Design review of a nanobody against the helicase RuvB

This site on the bacterial Holliday junction DNA helicase RuvB posed a problem of mixed chemistry. Glycine-rich loop backbone, nonpolar patches, tyrosine rings and charged side chains lay close together, and a binder had to cover the greasy parts without leaving buried polar groups unpaired.

The target sequence was: MRDFAQIMGDGVIDDLITDKALTMLDVDHEGLDYVDQKILRTMIEMYGGGPVGLGTLSVNIAEERETVEDMYEPYLIQKGFIMRTRSGRVATAKAYEHLGYEYNEK

The starting nanobody was: QVQLQESGGGLVQPGGSLRLSCAASGSTSGINAMGWYRQVPGKERELVATIIRDGETAFADSARGRFTISRGNAKNTVYLQMNNLKPEDTAVYYCWSNDSGGGPSLTWGQGTQVTVSS

This is the structural model for those sequences.
Amino acid sequence: MRDFAQIMGDGVIDDLITDKALTMLDVDHEGLDYVDQKILRTMIEMYGGGPVGLGTLSVNIAEERETVEDMYEPYLIQKGFIMRTRSGRVATAKAYEHLGYEYNEK
Amino acid sequence: QVQLQESGGGLVQPGGSLRLSCAASGSTSGINAMGWYRQVPGKERELVATIIRDGETAFADSARGRFTISRGNAKNTVYLQMNNLKPEDTAVYYCWSNDSGGGPSLTWGQGTQVTVSS
């Protein structure tokens, strides 16, 4: 996982920056950070689990295309949360279960 | 609400073939993808294959080249054709579907046993 929370300046951290940095550093038990989870939630909630193209996904999560494709997708694919098809990226059942979208037992 | 019913499992010799079926019923208009997972007891479920509303398919590496996934004429039945079966394909195979009709959700079938043994 990429750690992108770096506080620069004179070394003083205000409360807002600290809260934002801690939120961005929050990773879950599979190592997914905030952006990883946003990718999956966007795919599931806005696109019915996919397929969704790289360009469309990048715009919806406000990330550069290269960042999504090179920094986030390889890990999500390796761990089985998404898969690529000719029509775009598809969220797997593992993504749904991990984020709590399962039906409750009947 | 969606209900899934699998069928077609059984005992087969190595190198053999089986065709699994999964029929979806209930409020199926919100289904965007259906597919198959498999599970060996004591292990996590493993993705096998997915078919999407537009007909595009995707496969796990272990299934690619040997399995195909297709949809029936009514598009509420999905088939997994498994060829050149190996002992390591032995598992309970679960059909799954996503659904967006009442918010995002995932439905599992009850599972069908596939056993590949001499």

All structures and binding changes were computed, and none was checked by experiment. Numbering runs sequentially along each chain rather than by an antibody scheme. Each mutant was made from, and compared with, the best nanobody so far, called the incumbent. Only gains were carried forward.

With D to E at position 99, predicted affinity slipped. This CDR3 aspartate had no steady target contact, and the mutant could not be placed reliably, so the contacts did not explain the loss.

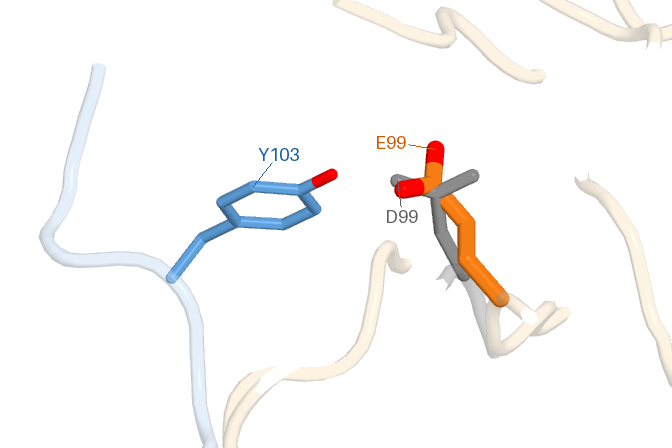
D to E at position 99 is laid onto the earlier pose near target Y103, with the old side chain gray, the new one orange and the target blue. Throughout, dashed lines are the polar contacts of just the one model drawn; a bond that most other predictions lack is treated as absent in the text.

The mutant with N to S at position 98 and L to N at position 106 showed a loss in predicted affinity. Binder N98 had hydrogen-bonded to target Y96 and the G48 backbone, while binder L106 lay against target A93 and Y96. No dependable pose emerged. Serine may have been too short, or asparagine too polar for that patch.

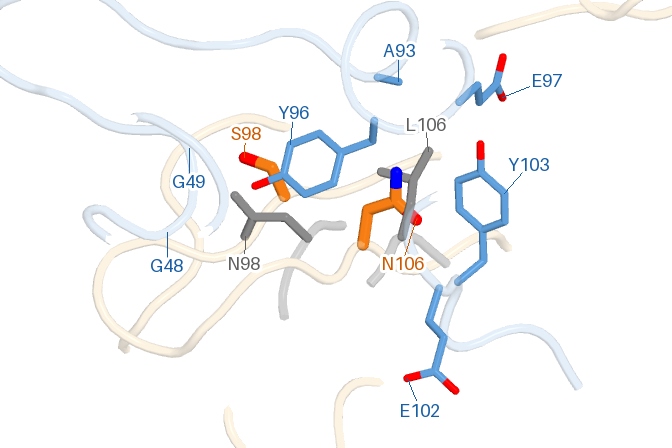
N to S at position 98 and L to N at position 106 appear with target G48, A93, Y96 and Y103.

My read on E to D at position 56 with L to I at position 106 was a large predicted gain. In CDR2, the shorter acid gave up a salt bridge to target R86 but added hydrogen bonds to target S87. Binder I106 met target Y96, E97 and Y103, and its backbone pairing moved from target Y101 and Y103 to E102 and N104. Binder W108 extended that pairing to target N104 and K106, although binder R45 lost its salt bridge to target E97. Neither replacement could be credited alone, and both entered the incumbent.

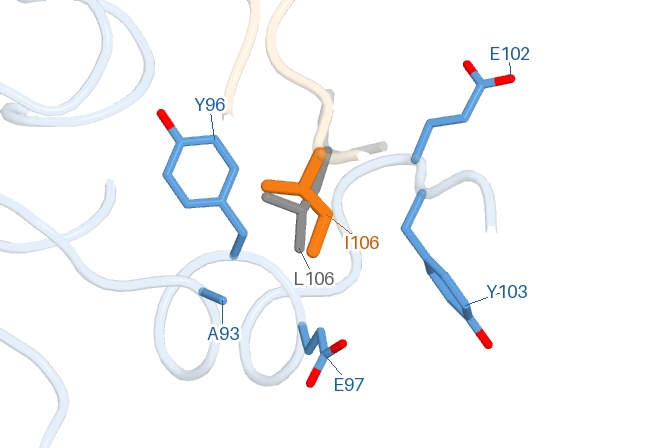
L to I at position 106 is shown among target A93, Y96, E97, E102 and Y103.

The computed outcome of S to T at position 100 with I to F at position 106 was weaker binding. Threonine, like serine, only grazed target G48. Phenylalanine kept the backbone pairing and touched target A93 instead of E97, while binder N32 and D56 lost hydrogen bonds to the target backbone at G50 and R86, respectively.

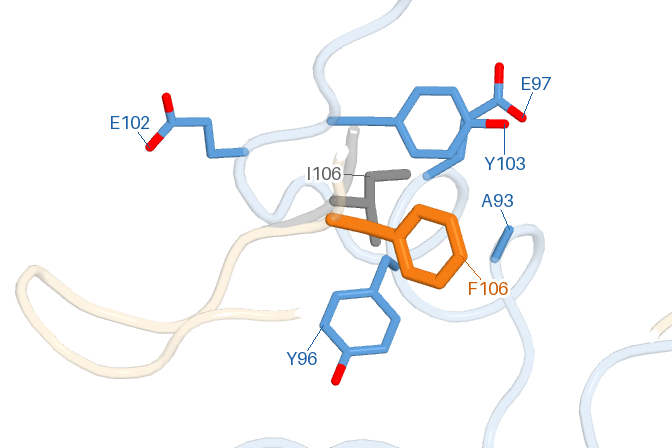
I to F at position 106 appears beside target A93, Y96, E97 and Y103.

For I to F at position 106 alone, predicted binding improved on the incumbent, and the replacement was kept. The ring retained isoleucine's contacts and also packed against target Y101 and E102, suggesting that it suited this tyrosine-rich patch. Binder E44 gained a salt bridge to target K94, while binder W108 lost its backbone pairing. By comparison, the threonine at position 100 appeared responsible for the preceding loss.

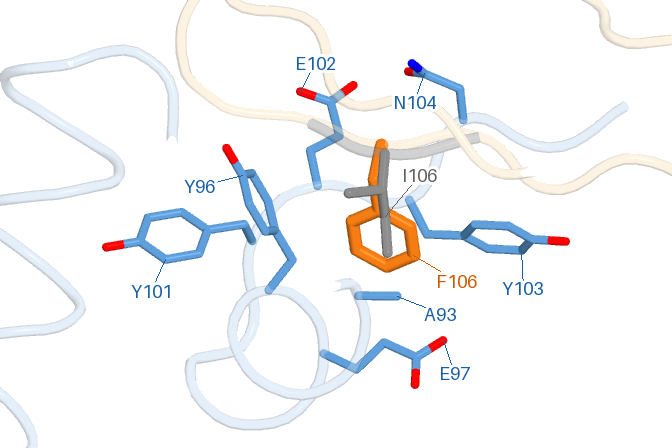
I to F at position 106 is drawn with target Y96, E97, Y101, E102 and Y103.

Where F to L at position 59 joined S to T at position 100, predicted affinity fell sharply. Both original residues had only brushed the target, yet the nanobody shifted. Binder N32 lost its hydrogen bond to target G50, and binder Y37 its packing against target A93. Binder F59 may have supported the shape of CDR2, but the threonine was also suspect.

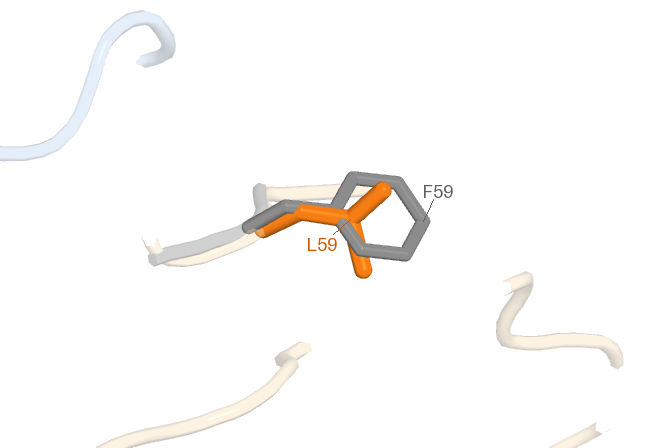
F to L at position 59 is shown with the old binder laid onto the new pose and no target residue near enough to draw.

The mutant with F to V at position 106 suffered a large loss in modelled affinity. Valine preserved the backbone pairing and still met target Y96 and Y103, but no longer packed against E97, Y101 or E102. Binder W108 regained its backbone bonds, which apparently could not make up for the missing ring.

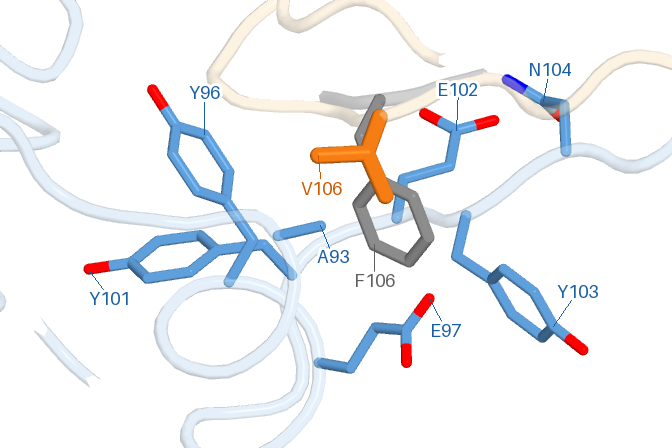
F to V at position 106 appears among target Y96, E97, Y101, E102 and Y103.

I read I to L at position 52 with W to L at position 96 as a large predicted loss. Binder I52, in CDR2, had rested on target P51 and V90, and binder W96, in CDR3, had covered target T92, A93 and Y96. The mutant's placement was uncertain. Losing the broad indole was a plausible cause, though altered branching at position 52 could have contributed.

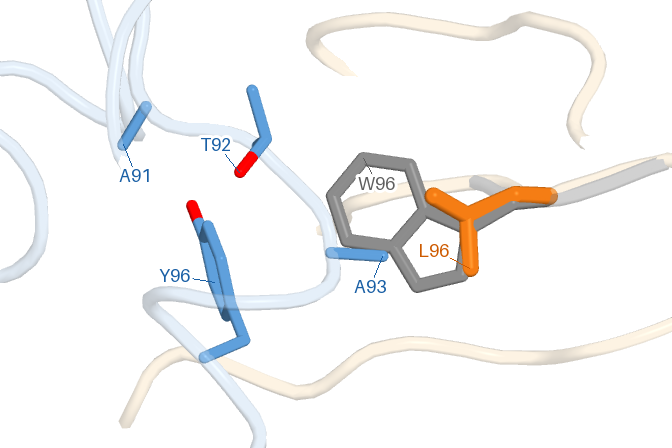
W to L at position 96 is laid onto the earlier pose beside target T92, A93 and Y96.

The predicted result of D to G at position 56 with F to W at position 106 was much poorer binding. No trustworthy complex was obtained. Glycine removed the carboxylate that had hydrogen-bonded around target T85 and S87, and tryptophan may have been too bulky for the space phenylalanine occupied.

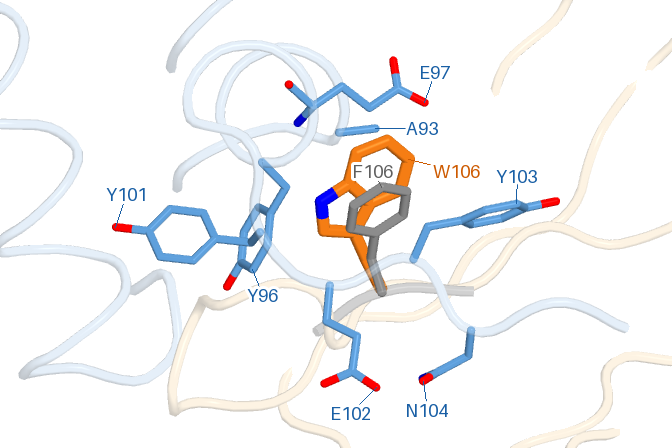
F to W at position 106 is overlaid on the earlier pose near target Y96, Y101 and Y103.

For T to L at position 50 with I to F at position 52, modelled binding deteriorated greatly. In the binder's CDR2, T50 had only skimmed target V90, against which binder I52 also sat. Enlarging both may have crowded that spot, though the pose was too uncertain to show it.

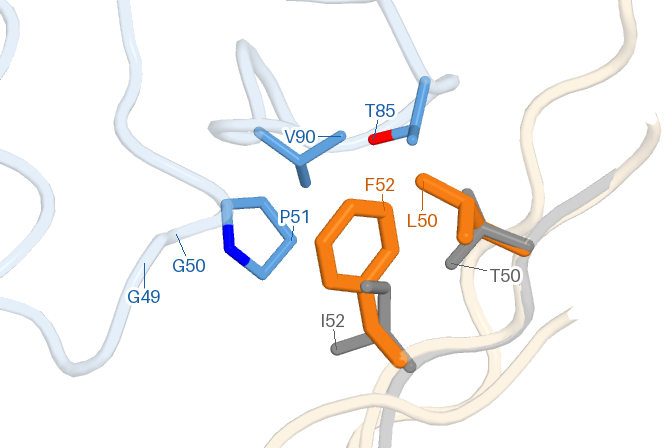
T to L at position 50 and I to F at position 52 are laid onto the earlier pose near target P51, T85 and V90.

With D to N at position 99 and F to L at position 106, predicted affinity dropped. Position 99 still had no steady partner. Leucine lay against target A93, Y96 and E97, but lost the target loop from Y101 to N104, backbone pairing included, which seemed the likelier explanation.

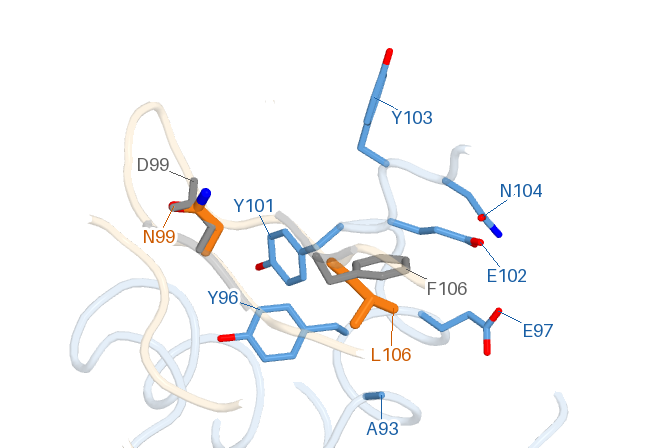
D to N at position 99 and F to L at position 106 appear with target Y96, Y101 and Y103.

The mutant with W to K at position 96 and T to H at position 107 showed a large loss in computed affinity and had no reliable placement. Lysine put a charge where the indole had covered target A93 and Y96, probably a costly burial. Histidine may also have disturbed the threonine's hydrogen bond to target N104.

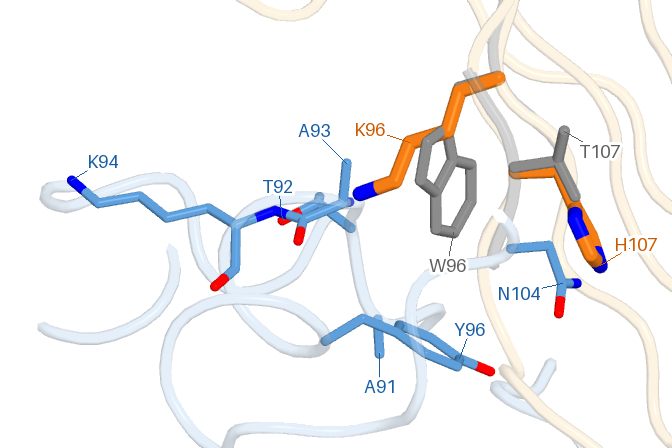
W to K at position 96 and T to H at position 107 are overlaid on the earlier pose near target A93, Y96 and N104.

My read on N to F at position 98 was a large predicted loss. The ring met target I44, Y96 and Y101 but could not supply asparagine's hydrogen bonds. The nanobody moved, and binder N32 lost its bonds to target G48 and G50. Extra nonpolar contact seemed a poor substitute for this polar anchor.

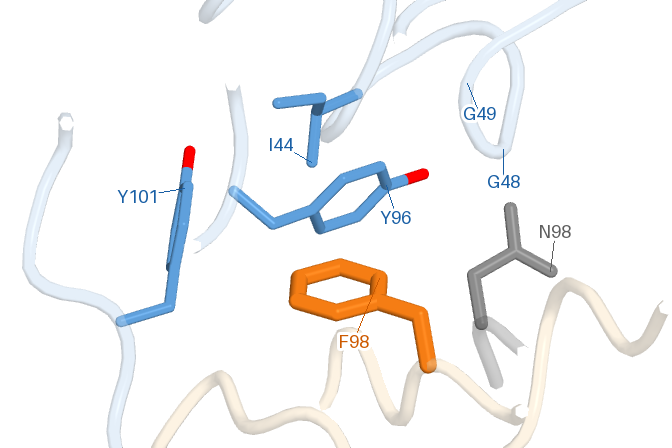
N to F at position 98 is shown with target I44, G48, Y96 and Y101.

The computed outcome of I to V at position 52 was essentially unchanged binding, so isoleucine stayed. The smaller side chain kept target P51 and let go of V90, suggesting that the latter contact contributed little.

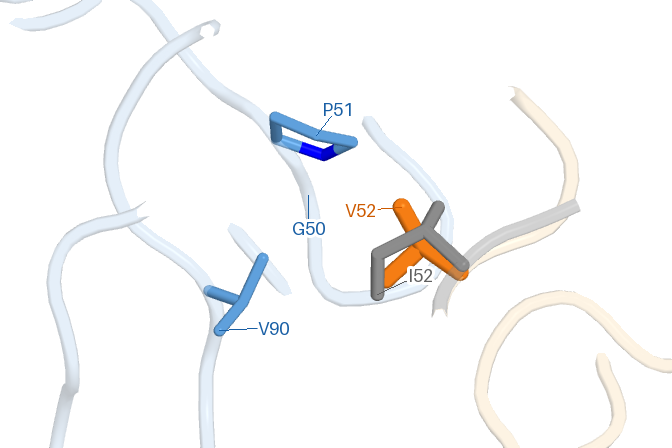
I to V at position 52 appears beside target G50, P51 and V90.

For A to I at position 33 with S to T at position 100, predicted binding improved, and both were kept. In CDR1, alanine had lacked a steady partner, whereas isoleucine reached target G49 and V90. Threonine now sat against target G48. Given threonine's earlier showing, isoleucine filling a gap seemed the likelier cause, but it was never tested alone.

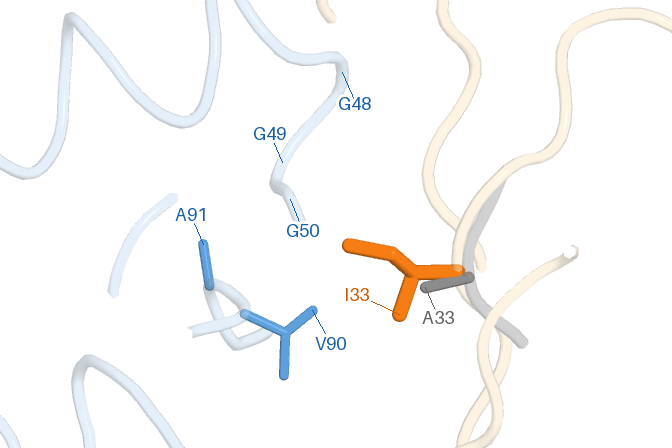
A to I at position 33 is drawn with target G48, G49, G50 and V90.

Where N to Y at position 32 accompanied N to V at position 98, modelled affinity declined. Tyrosine hardly reached target G50, and valine kept only the packing against target Y96. Both amides had hydrogen-bonded to the target's glycine loop, whose backbone was probably left short of partners.

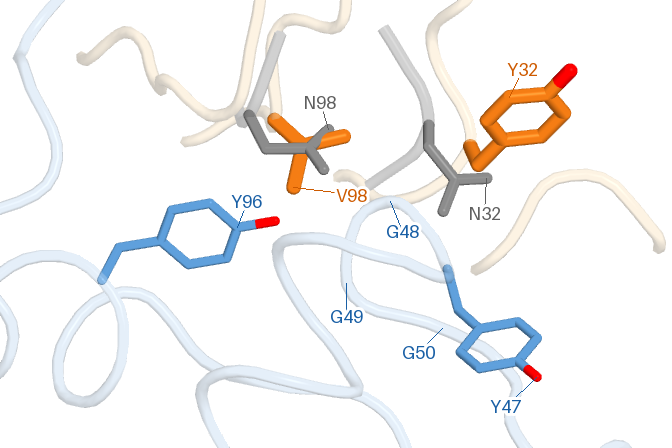
N to Y at position 32 and N to V at position 98 appear with target G48, G50 and Y96.

The mutant with A to S at position 58 and F to L at position 106 lost predicted affinity. Serine, in CDR2, stayed against target M83 and added a hydrogen bond to the target R84 backbone. Leucine again released the target loop from Y101 to N104, which probably outweighed that addition.

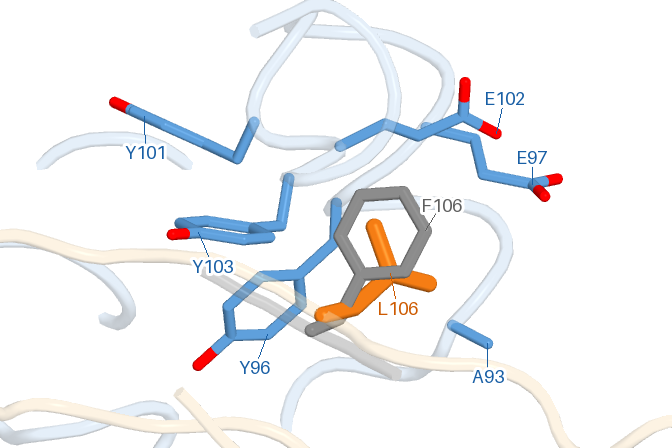
F to L at position 106 is shown among target A93, Y96, E97, Y101 and Y103.

I read D to K at position 56 with F to V at position 106 as a large predicted loss. No credible pose emerged. Valine had already proved costly alone, so lysine's share was unclear, although it removed an acceptor for target S87 and may have been repelled by target R86.

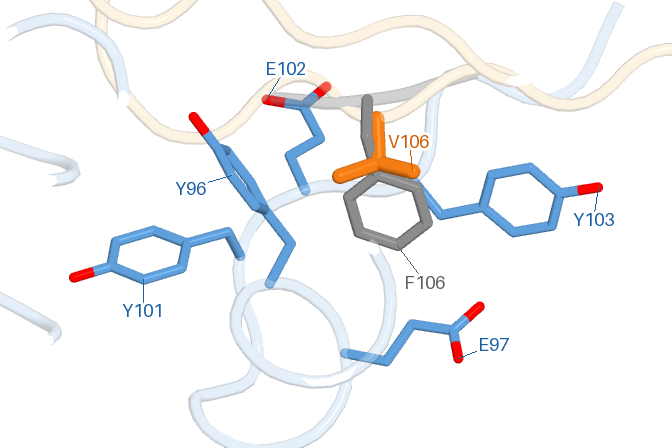
F to V at position 106 is laid onto the earlier pose near target Y96, Y101 and Y103.

The best design carried A to I at position 33, E to D at position 56, S to T at position 100 and L to F at position 106. It had a confidently modelled interface and was predicted to bind far better than the start.

Its sequence was: QVQLQESGGGLVQPGGSLRLSCAASGSTSGINIMGWYRQVPGKERELVATIIRDGDTAFADSARGRFTISRGNAKNTVYLQMNNLKPEDTAVYYCWSNDTGGGPSFTWGQGTQVTVSS

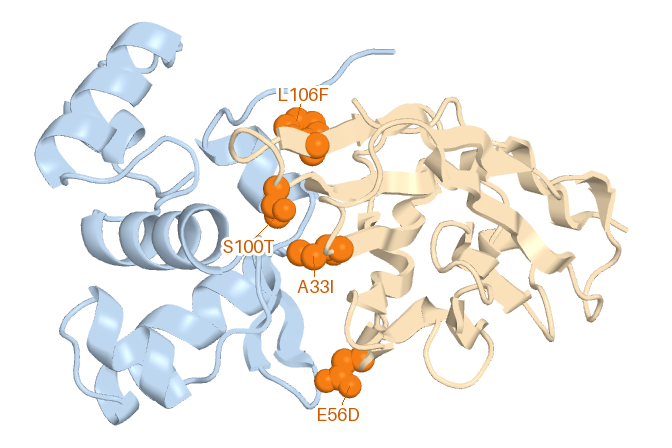
The final complex shows the target pale blue and the binder pale orange, with side chains that differ from the start as orange spheres.

The predictions favored phenylalanine at binder position 106, spread across target Y96, Y101 and Y103, with its backbone paired to the adjoining target loop. They favored keeping tryptophan at binder position 96 against the target helix, and asparagines at binder positions 32 and 98 against the glycine loop. Moderate branched side chains suited binder positions 33 and 52, and a short acid suited position 56 beside target S87, although much of this rested on paired replacements. Binder Y37, L47, P104 and W108 also lined the interface but were never varied. The predictions argued against shrinking position 106 or putting a ring at 98 and, less certainly, against tryptophan at 106, added bulk at 50 and 52, or lysine at 56 or 96.